Mutations in a minibinder against inhibition of apoptosis protein 2

A phenylalanine on a loop is the only aromatic residue at this site on inhibition of apoptosis protein 2 from Ditrysia. Nearby runs a target helix where leucine, isoleucine and methionine side chains mix with polar and charged ones.

Target sequence: MENESSLLFLVEERIKTFKNGPFNDKNKCNVRNMAEAGFYSVATGVEDADAAKCFLCGKELDGWESTDDPWIEHKSHAAQCAFVQLGKKEDDLLLSENLSVIKQYMINETKQMGEMAKEKMDKKAKSIQRKCLARK

Starting binder sequence: GMTPEEERRGSREVDRLYAEEDAAMRRAAAGANVKDEINAVRQEVLDLLLELIEAAGPNTPFVKRLGAQHKRSMQEYLNSPQ

This is the structural model for those sequences.
Amino acid sequence: MENESSLLFLVEERIKTFKNGPFNDKNKCNVRNMAEAGFYSVATGVEDADAAKCFLCGKELDGWESTDDPWIEHKSHAAQCAFVQLGKKEDDLLLSENLSVIKQYMINETKQMGEMAKEKMDKKAKSIQRKCLARK
Amino acid sequence: GMTPEEERRGSREVDRLYAEEDAAMRRAAAGANVKDEINAVRQEVLDLLLELIEAAGPNTPFVKRLGAQHKRSMQEYLNSPQ
């Protein structure tokens, strides 16, 4: 059992993920604006230092420029994202909107865990089937 | 709209679910493996709050009280160990 999850549906938790990236607070493309638009850092080193991923739809983007607007970039690359369709910072969401985002996040986490378990089972079943067919 | 009696019933159910969550969190702090139970209760809270907001209307005093309660719960999440 892995120890736990971050609370990435909270903007403050997304902000914490941007530790040593190239985002300058003076630019439009800064940590707070990135987090408010749904992004958290998935950087693993210097080569992907600006890699960011949406907490809700999972879209990953890199190659950020200082003049980029994170909301515009998010909408341009993932128009169907439920968070993009709301288009508001966390503090501007209605209570119902915020609760719906949290619910969708939890649904997505459950589906991701179930898909991983199914893939492991499918791989085992295909291995057994292939072994039987090879005897032909 | 909700009647005052319907609001009281809804509030009691919200209180019950938060108490269930608190009890599960205390058991987790004592070492019990209850992460699935906590997650399930939190999902029930979200479903109930959404139902109550729909029934009552978004700007009623009742919904504002529900929102304040939810914000306290979220602050507790932020202060928890990861």

The 82-residue binder meets that helix mainly with its helix 2, while its helix 3 reaches the loop carrying target Leu7, Phe9 and Leu10. Every structure and every effect on binding here is a computed prediction, not a measurement. Each round mutates the reference, meaning the best binder so far, and is compared with it.

Round 1. According to the structural model, methionine in place of Leu46 decreases binding. On helix 2, the leucine rests against target Leu99, Ile102 and Lys103. Methionine keeps Leu99 and Ile102 but loses Lys103, although binder Gln43 gains contact with target Met106. The longer, more flexible chain may fit less snugly. Leucine stays.

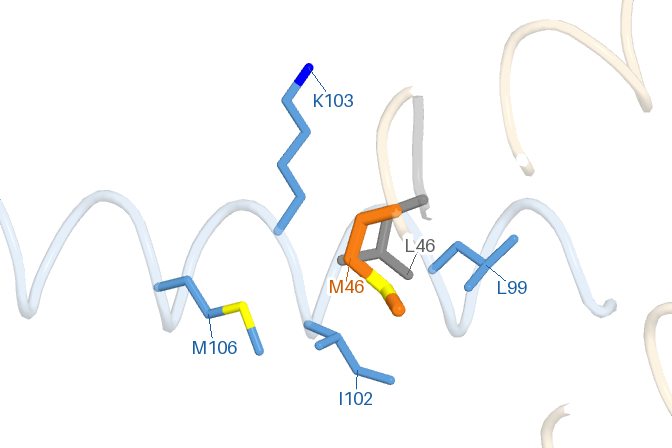
Methionine (orange) in place of Leu46 (gray), with target Leu99, Ile102, Lys103 and Met106 in blue. Only one of the repeated predictions is pictured each time, with dashes for its possible hydrogen bonds; some don't hold up in repeat predictions, and the text doesn't count them.

Round 2. With leucine in place of His70, predicted binding appears greatly diminished. The histidine, on helix 3, lies against target Leu99. The variant cannot be placed reliably on the target, so its contacts offer no explanation. The reference keeps histidine.

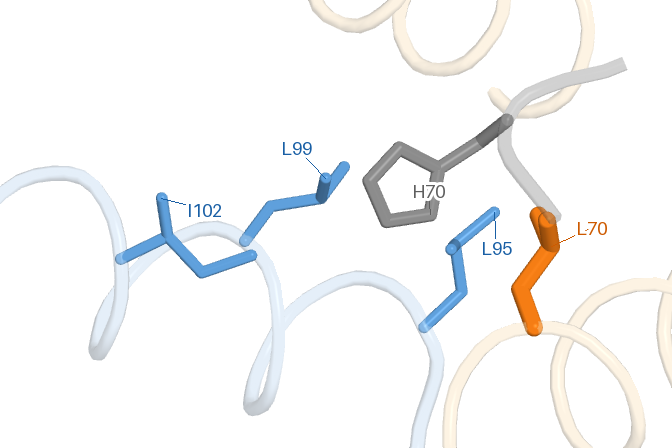
Leucine in place of His70, overlaid on the reference pose beside target Leu95, Leu99 and Ile102.

Round 3. Should isoleucine be adopted in place of Leu46, the target is expected to be held far more tightly. Both side chains touch target Leu99, Ile102 and Lys103, so the partners alone do not explain the gain. Branching nearer the backbone may fill this hydrophobic patch better than leucine or methionine can. The variant becomes the reference.

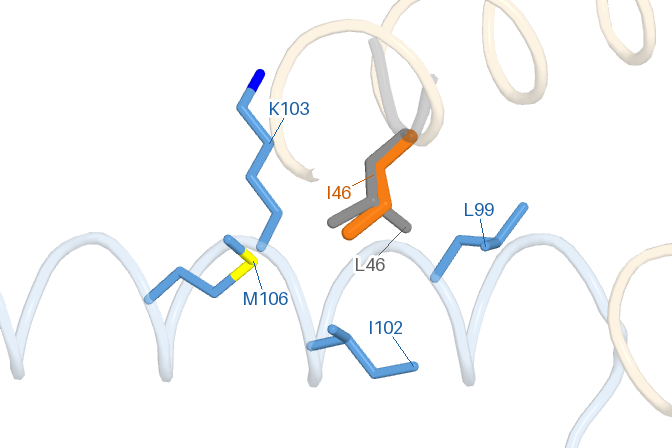
Isoleucine in place of Leu46, with target Leu99, Ile102, Lys103 and Met106.

Round 4. With isoleucine in place of Gln43, computed binding comes out stronger than for the reference. Glutamine on helix 2 meets only target Met106, whereas isoleucine also reaches Lys103 and Ile107, plausibly covering more nonpolar surface. Binder Lys35 also gains a salt bridge to target Glu109 and contact with Met113, and binder Asn39 hydrogen-bonds to that same glutamate. Ile43 is carried forward.

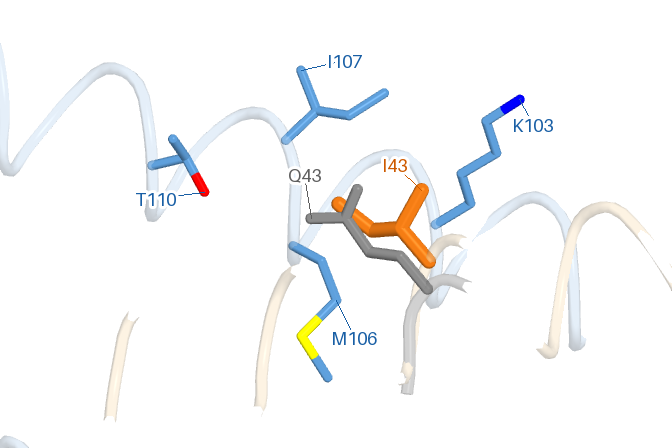
Isoleucine in place of Gln43, with target Lys103, Met106, Ile107 and Thr110.

Round 5. For modelled binding, glutamate in place of Leu50 is very harmful. The helix 2 leucine covers target Ser96 and Leu99; glutamate instead pairs with target Lys103, and the binder shifts. Binder His70 picks up target Leu95, but binder Lys35 and Leu78 leave target Met113 and Leu7, respectively. The salt bridge apparently cannot repay the lost packing, and the mutation is dropped.

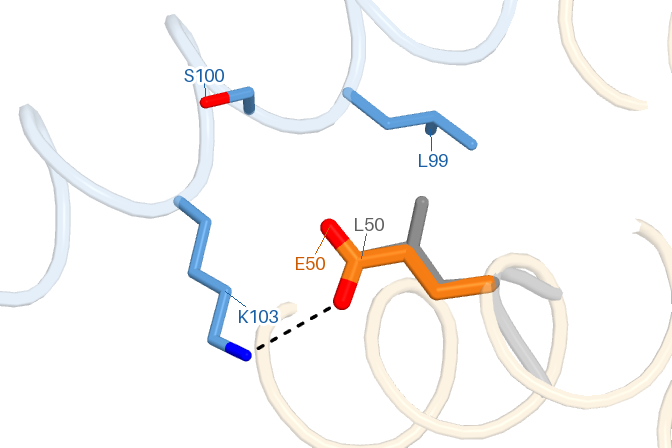
Glutamate in place of Leu50, with the earlier binder overlaid on the new pose near target Leu99, Ser100 and Lys103.

Round 6. The model indicates that threonine in place of Tyr77 sharply decreases binding. Either residue on helix 3 touches target Leu7, so the contacts leave the loss unexplained. Threonine is smaller and less suited to a helix, which may contribute. Tyrosine stays.

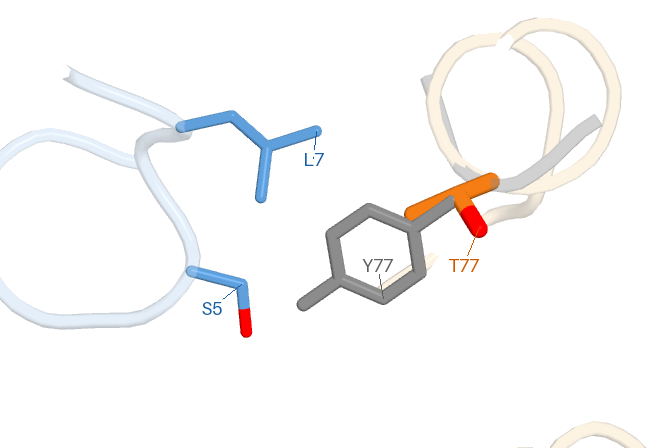
Threonine in place of Tyr77, with target Ser5 and Leu7.

Round 7. With tyrosine in place of both Leu49 and Leu50, and leucine in place of Met74, binding appears diminished in the prediction. The helix 2 tyrosines retain target Leu99, and Tyr50 still covers target Ser96 while adding hydrogen bonds to the backbone of Ser96 and Ser100. On helix 3, position 74 trades target Phe9 for Leu10. Binder His70 gains target Leu95 and a hydrogen bond to Asn98, while binder Leu78 loses target Leu7. No single mutation can be blamed, and none is kept.

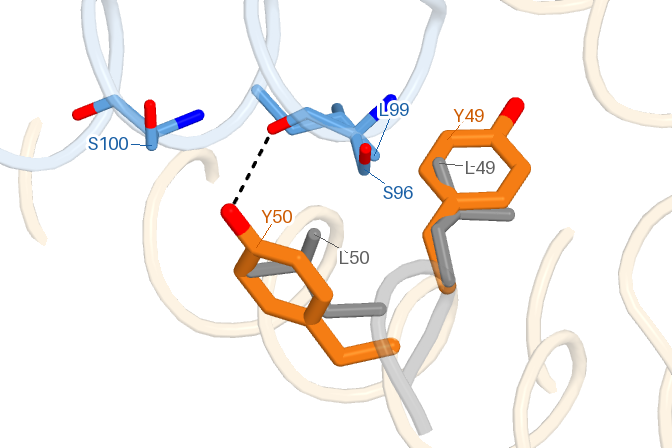
Tyrosines in place of Leu49 and Leu50, with target Ser96, Leu99 and Ser100.

Round 8. Should leucine be adopted in place of Ala24, the target is predicted to be held about equally tightly. Neither residue makes lasting contact with the target from helix 1, which probably explains why the added bulk matters so little. Alanine remains.

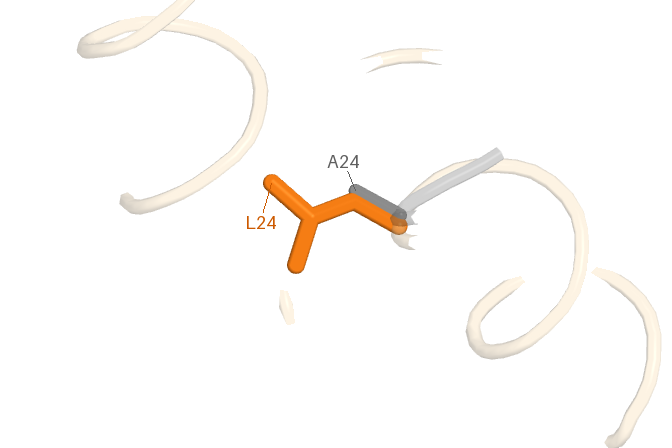
Leucine in place of Ala24, with no target residue near enough to draw.

Round 9. With leucine in place of Asp36, valine in place of Met74 and lysine in place of Glu76, modelled binding comes out stronger than for the reference. On helix 2, aspartate only grazes target Met113, whereas leucine settles against it and Thr110. On helix 3, valine keeps target Phe9 and adds Leu10, and position 76 has no stable partner before or after. Broader nonpolar contact is a plausible cause, but the credit cannot be divided. All three enter the reference.

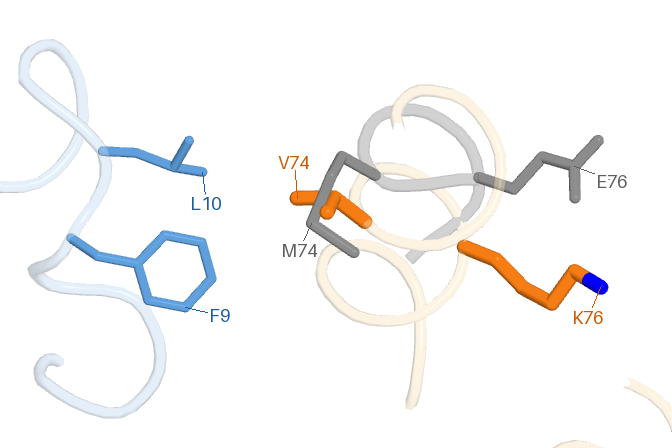
Valine in place of Met74 and lysine in place of Glu76, with target Phe9 and Leu10.

Round 10. Together, alanine in place of Leu49, isoleucine in place of Leu50 and glutamate in place of Leu78 are very harmful to predicted binding. Alanine scarcely reaches target Leu99, and isoleucine keeps Leu99 but loses Ser96. On helix 3, glutamate retains target Leu7, gives up packing against Leu10 and Glu13, and brings its negative charge near Glu13. Binder Tyr77 gains target Phe9 and Met106. Thinner packing and repulsion may both contribute; the reference stands.

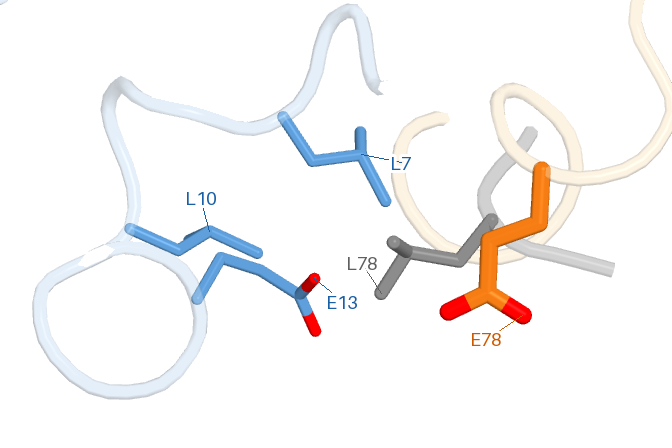
Glutamate in place of Leu78, with target Leu7, Leu10 and Glu13.

Round 11. According to the model, phenylalanine in place of Tyr77 greatly decreases binding. The ring still lies against target Leu7. Only the hydroxyl is removed, and it shows no hydrogen bond to the target, so the contacts do not account for the drop. Tyrosine is retained.

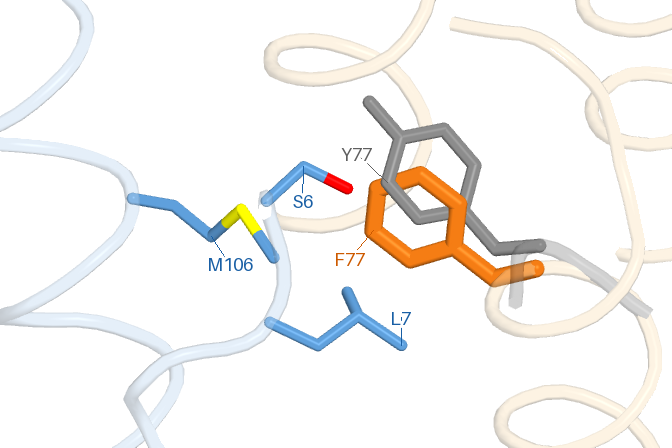
Phenylalanine in place of Tyr77, with target Ser6, Leu7 and Met106.

Round 12. With glutamate in place of both Lys35 and Asn39, and lysine in place of Tyr77, computed binding appears essentially unaffected. On helix 2, Glu35 keeps target Met113 but loses the bridge to Glu109. Binder Glu39 forfeits hydrogen bonds to target Glu109 and Thr110, merely brushing Met106, Thr110 and Met113. Binder Lys77 still meets target Leu7, binder Ile46 gains target Met106, and binder Ile43 loses target Ile107. Lysine, long and polar-tipped like tyrosine, may be an adequate substitute, or the mutations may offset each other. None is adopted.

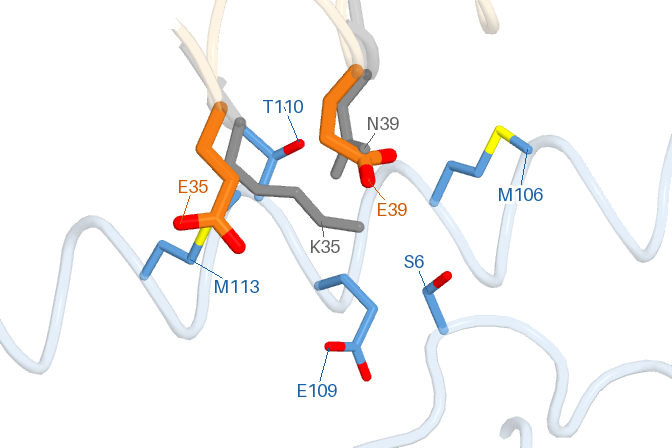
Glutamates in place of Lys35 and Asn39, with target Met106, Glu109, Thr110 and Met113.

Round 13. Should histidine be adopted in place of Leu36, the target is expected to be held about as tightly. Leucine lies against target Thr110 and Met113, while histidine only skims Met113. This packing therefore seems to add little, hinting that the gain in round 9 has another source. Leucine stays.

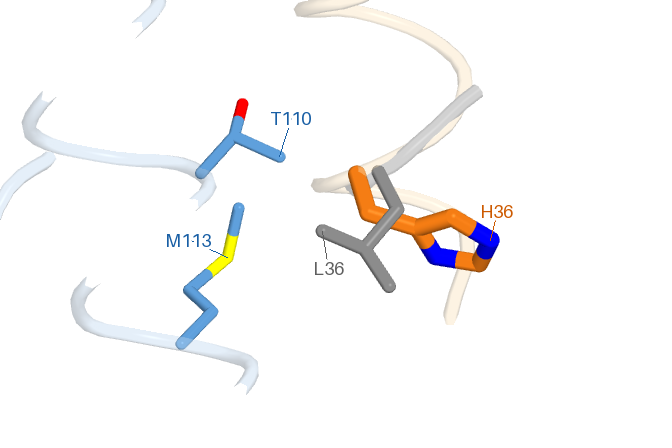
Histidine in place of Leu36, with target Thr110 and Met113.

Round 14. With arginine in place of Lys35, predicted binding comes out about equal to the reference. Both long, positive side chains form a salt bridge with target Glu109 and lean on Met113, so they seem interchangeable here. Lysine is kept.

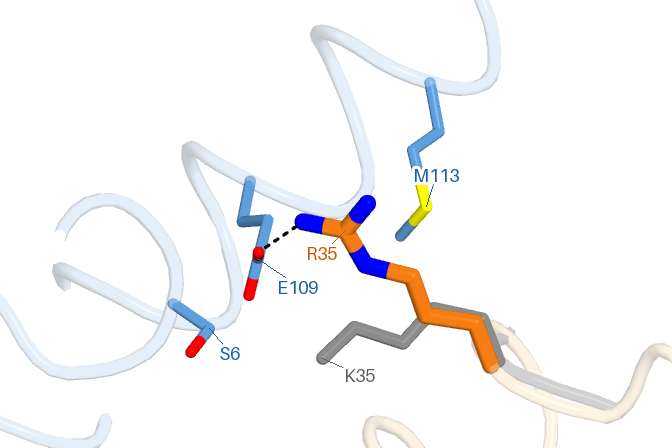
Arginine in place of Lys35, with target Ser6, Glu109 and Met113.

Round 15. For computed binding, tyrosine in place of Val74 is very harmful. Valine touches target Phe9 and Leu10, but tyrosine meets only Phe9. Binder Leu78 also loses target Leu7, and binder Ile43 loses target Lys103 and Ile107. The ring may be too bulky beside the loop, disturbing the seating of both helices. Valine remains.

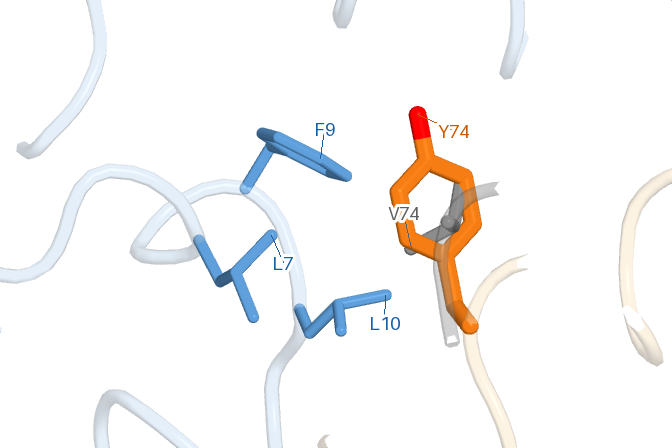
Tyrosine in place of Val74, with target Leu7, Phe9 and Leu10.

Round 16. According to the structural model, glutamate in place of Lys35 leaves binding about the same. Contact with target Met113 survives, while the salt bridge to target Glu109 disappears. Since even a reversed charge is tolerated, that bridge probably contributes little. The reference is unchanged.

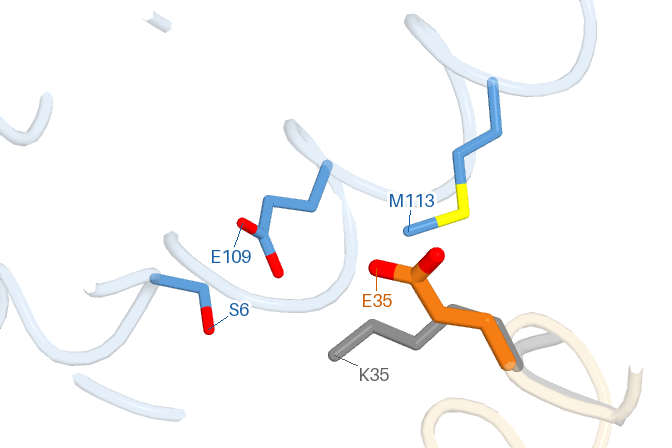
Glutamate in place of Lys35, with target Ser6, Glu109 and Met113.

The best design overall is the reference from round 9, carrying Leu36, Ile43, Ile46, Val74 and Lys76. It ranks far above the start in predicted binding, and its interface is modelled with confidence.

Final binder sequence: GMTPEEERRGSREVDRLYAEEDAAMRRAAAGANVKLEINAVRIEVIDLLLELIEAAGPNTPFVKRLGAQHKRSVQKYLNSPQ

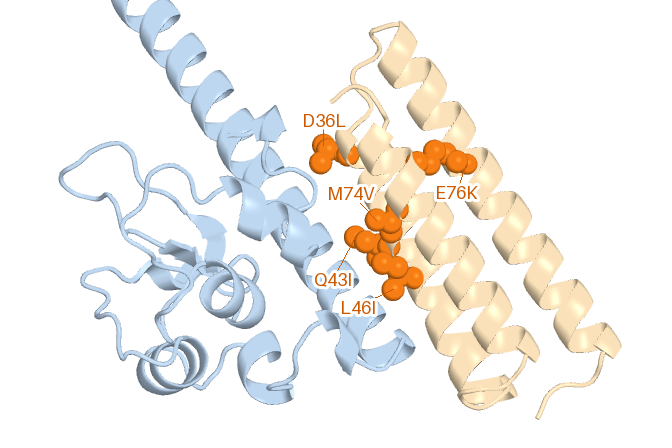
The whole final complex, with the target pale blue, the binder pale orange and side chains that differ from the start as orange spheres.

The predictions favor an aliphatic face on binder helix 2, laid along target Leu99, Ile102, Lys103, Met106 and Ile107. Isoleucine at 46 has the strongest support, followed by isoleucine at 43. Around them, the best design keeps leucines at 49 and 50 and histidine at 70, all against target Leu99. Binder Arg42, Asp47 and Ile53 meet target Met106, Lys103 and Leu95, respectively, but are untested. Facing the target loop, the favored combination is valine at 74, tyrosine at 77 and leucine at 78. Binder positions 35 and 36 appear tolerant.

The predictions disfavor methionine at 46, glutamate at 50, leucine at 70, tyrosine at 74, and threonine or phenylalanine at 77. Glutamate at 78, close to target Glu13, is also suspect, though tried only in combination. Overall, they favor closely fitting nonpolar side chains over extra bulk or added salt bridges.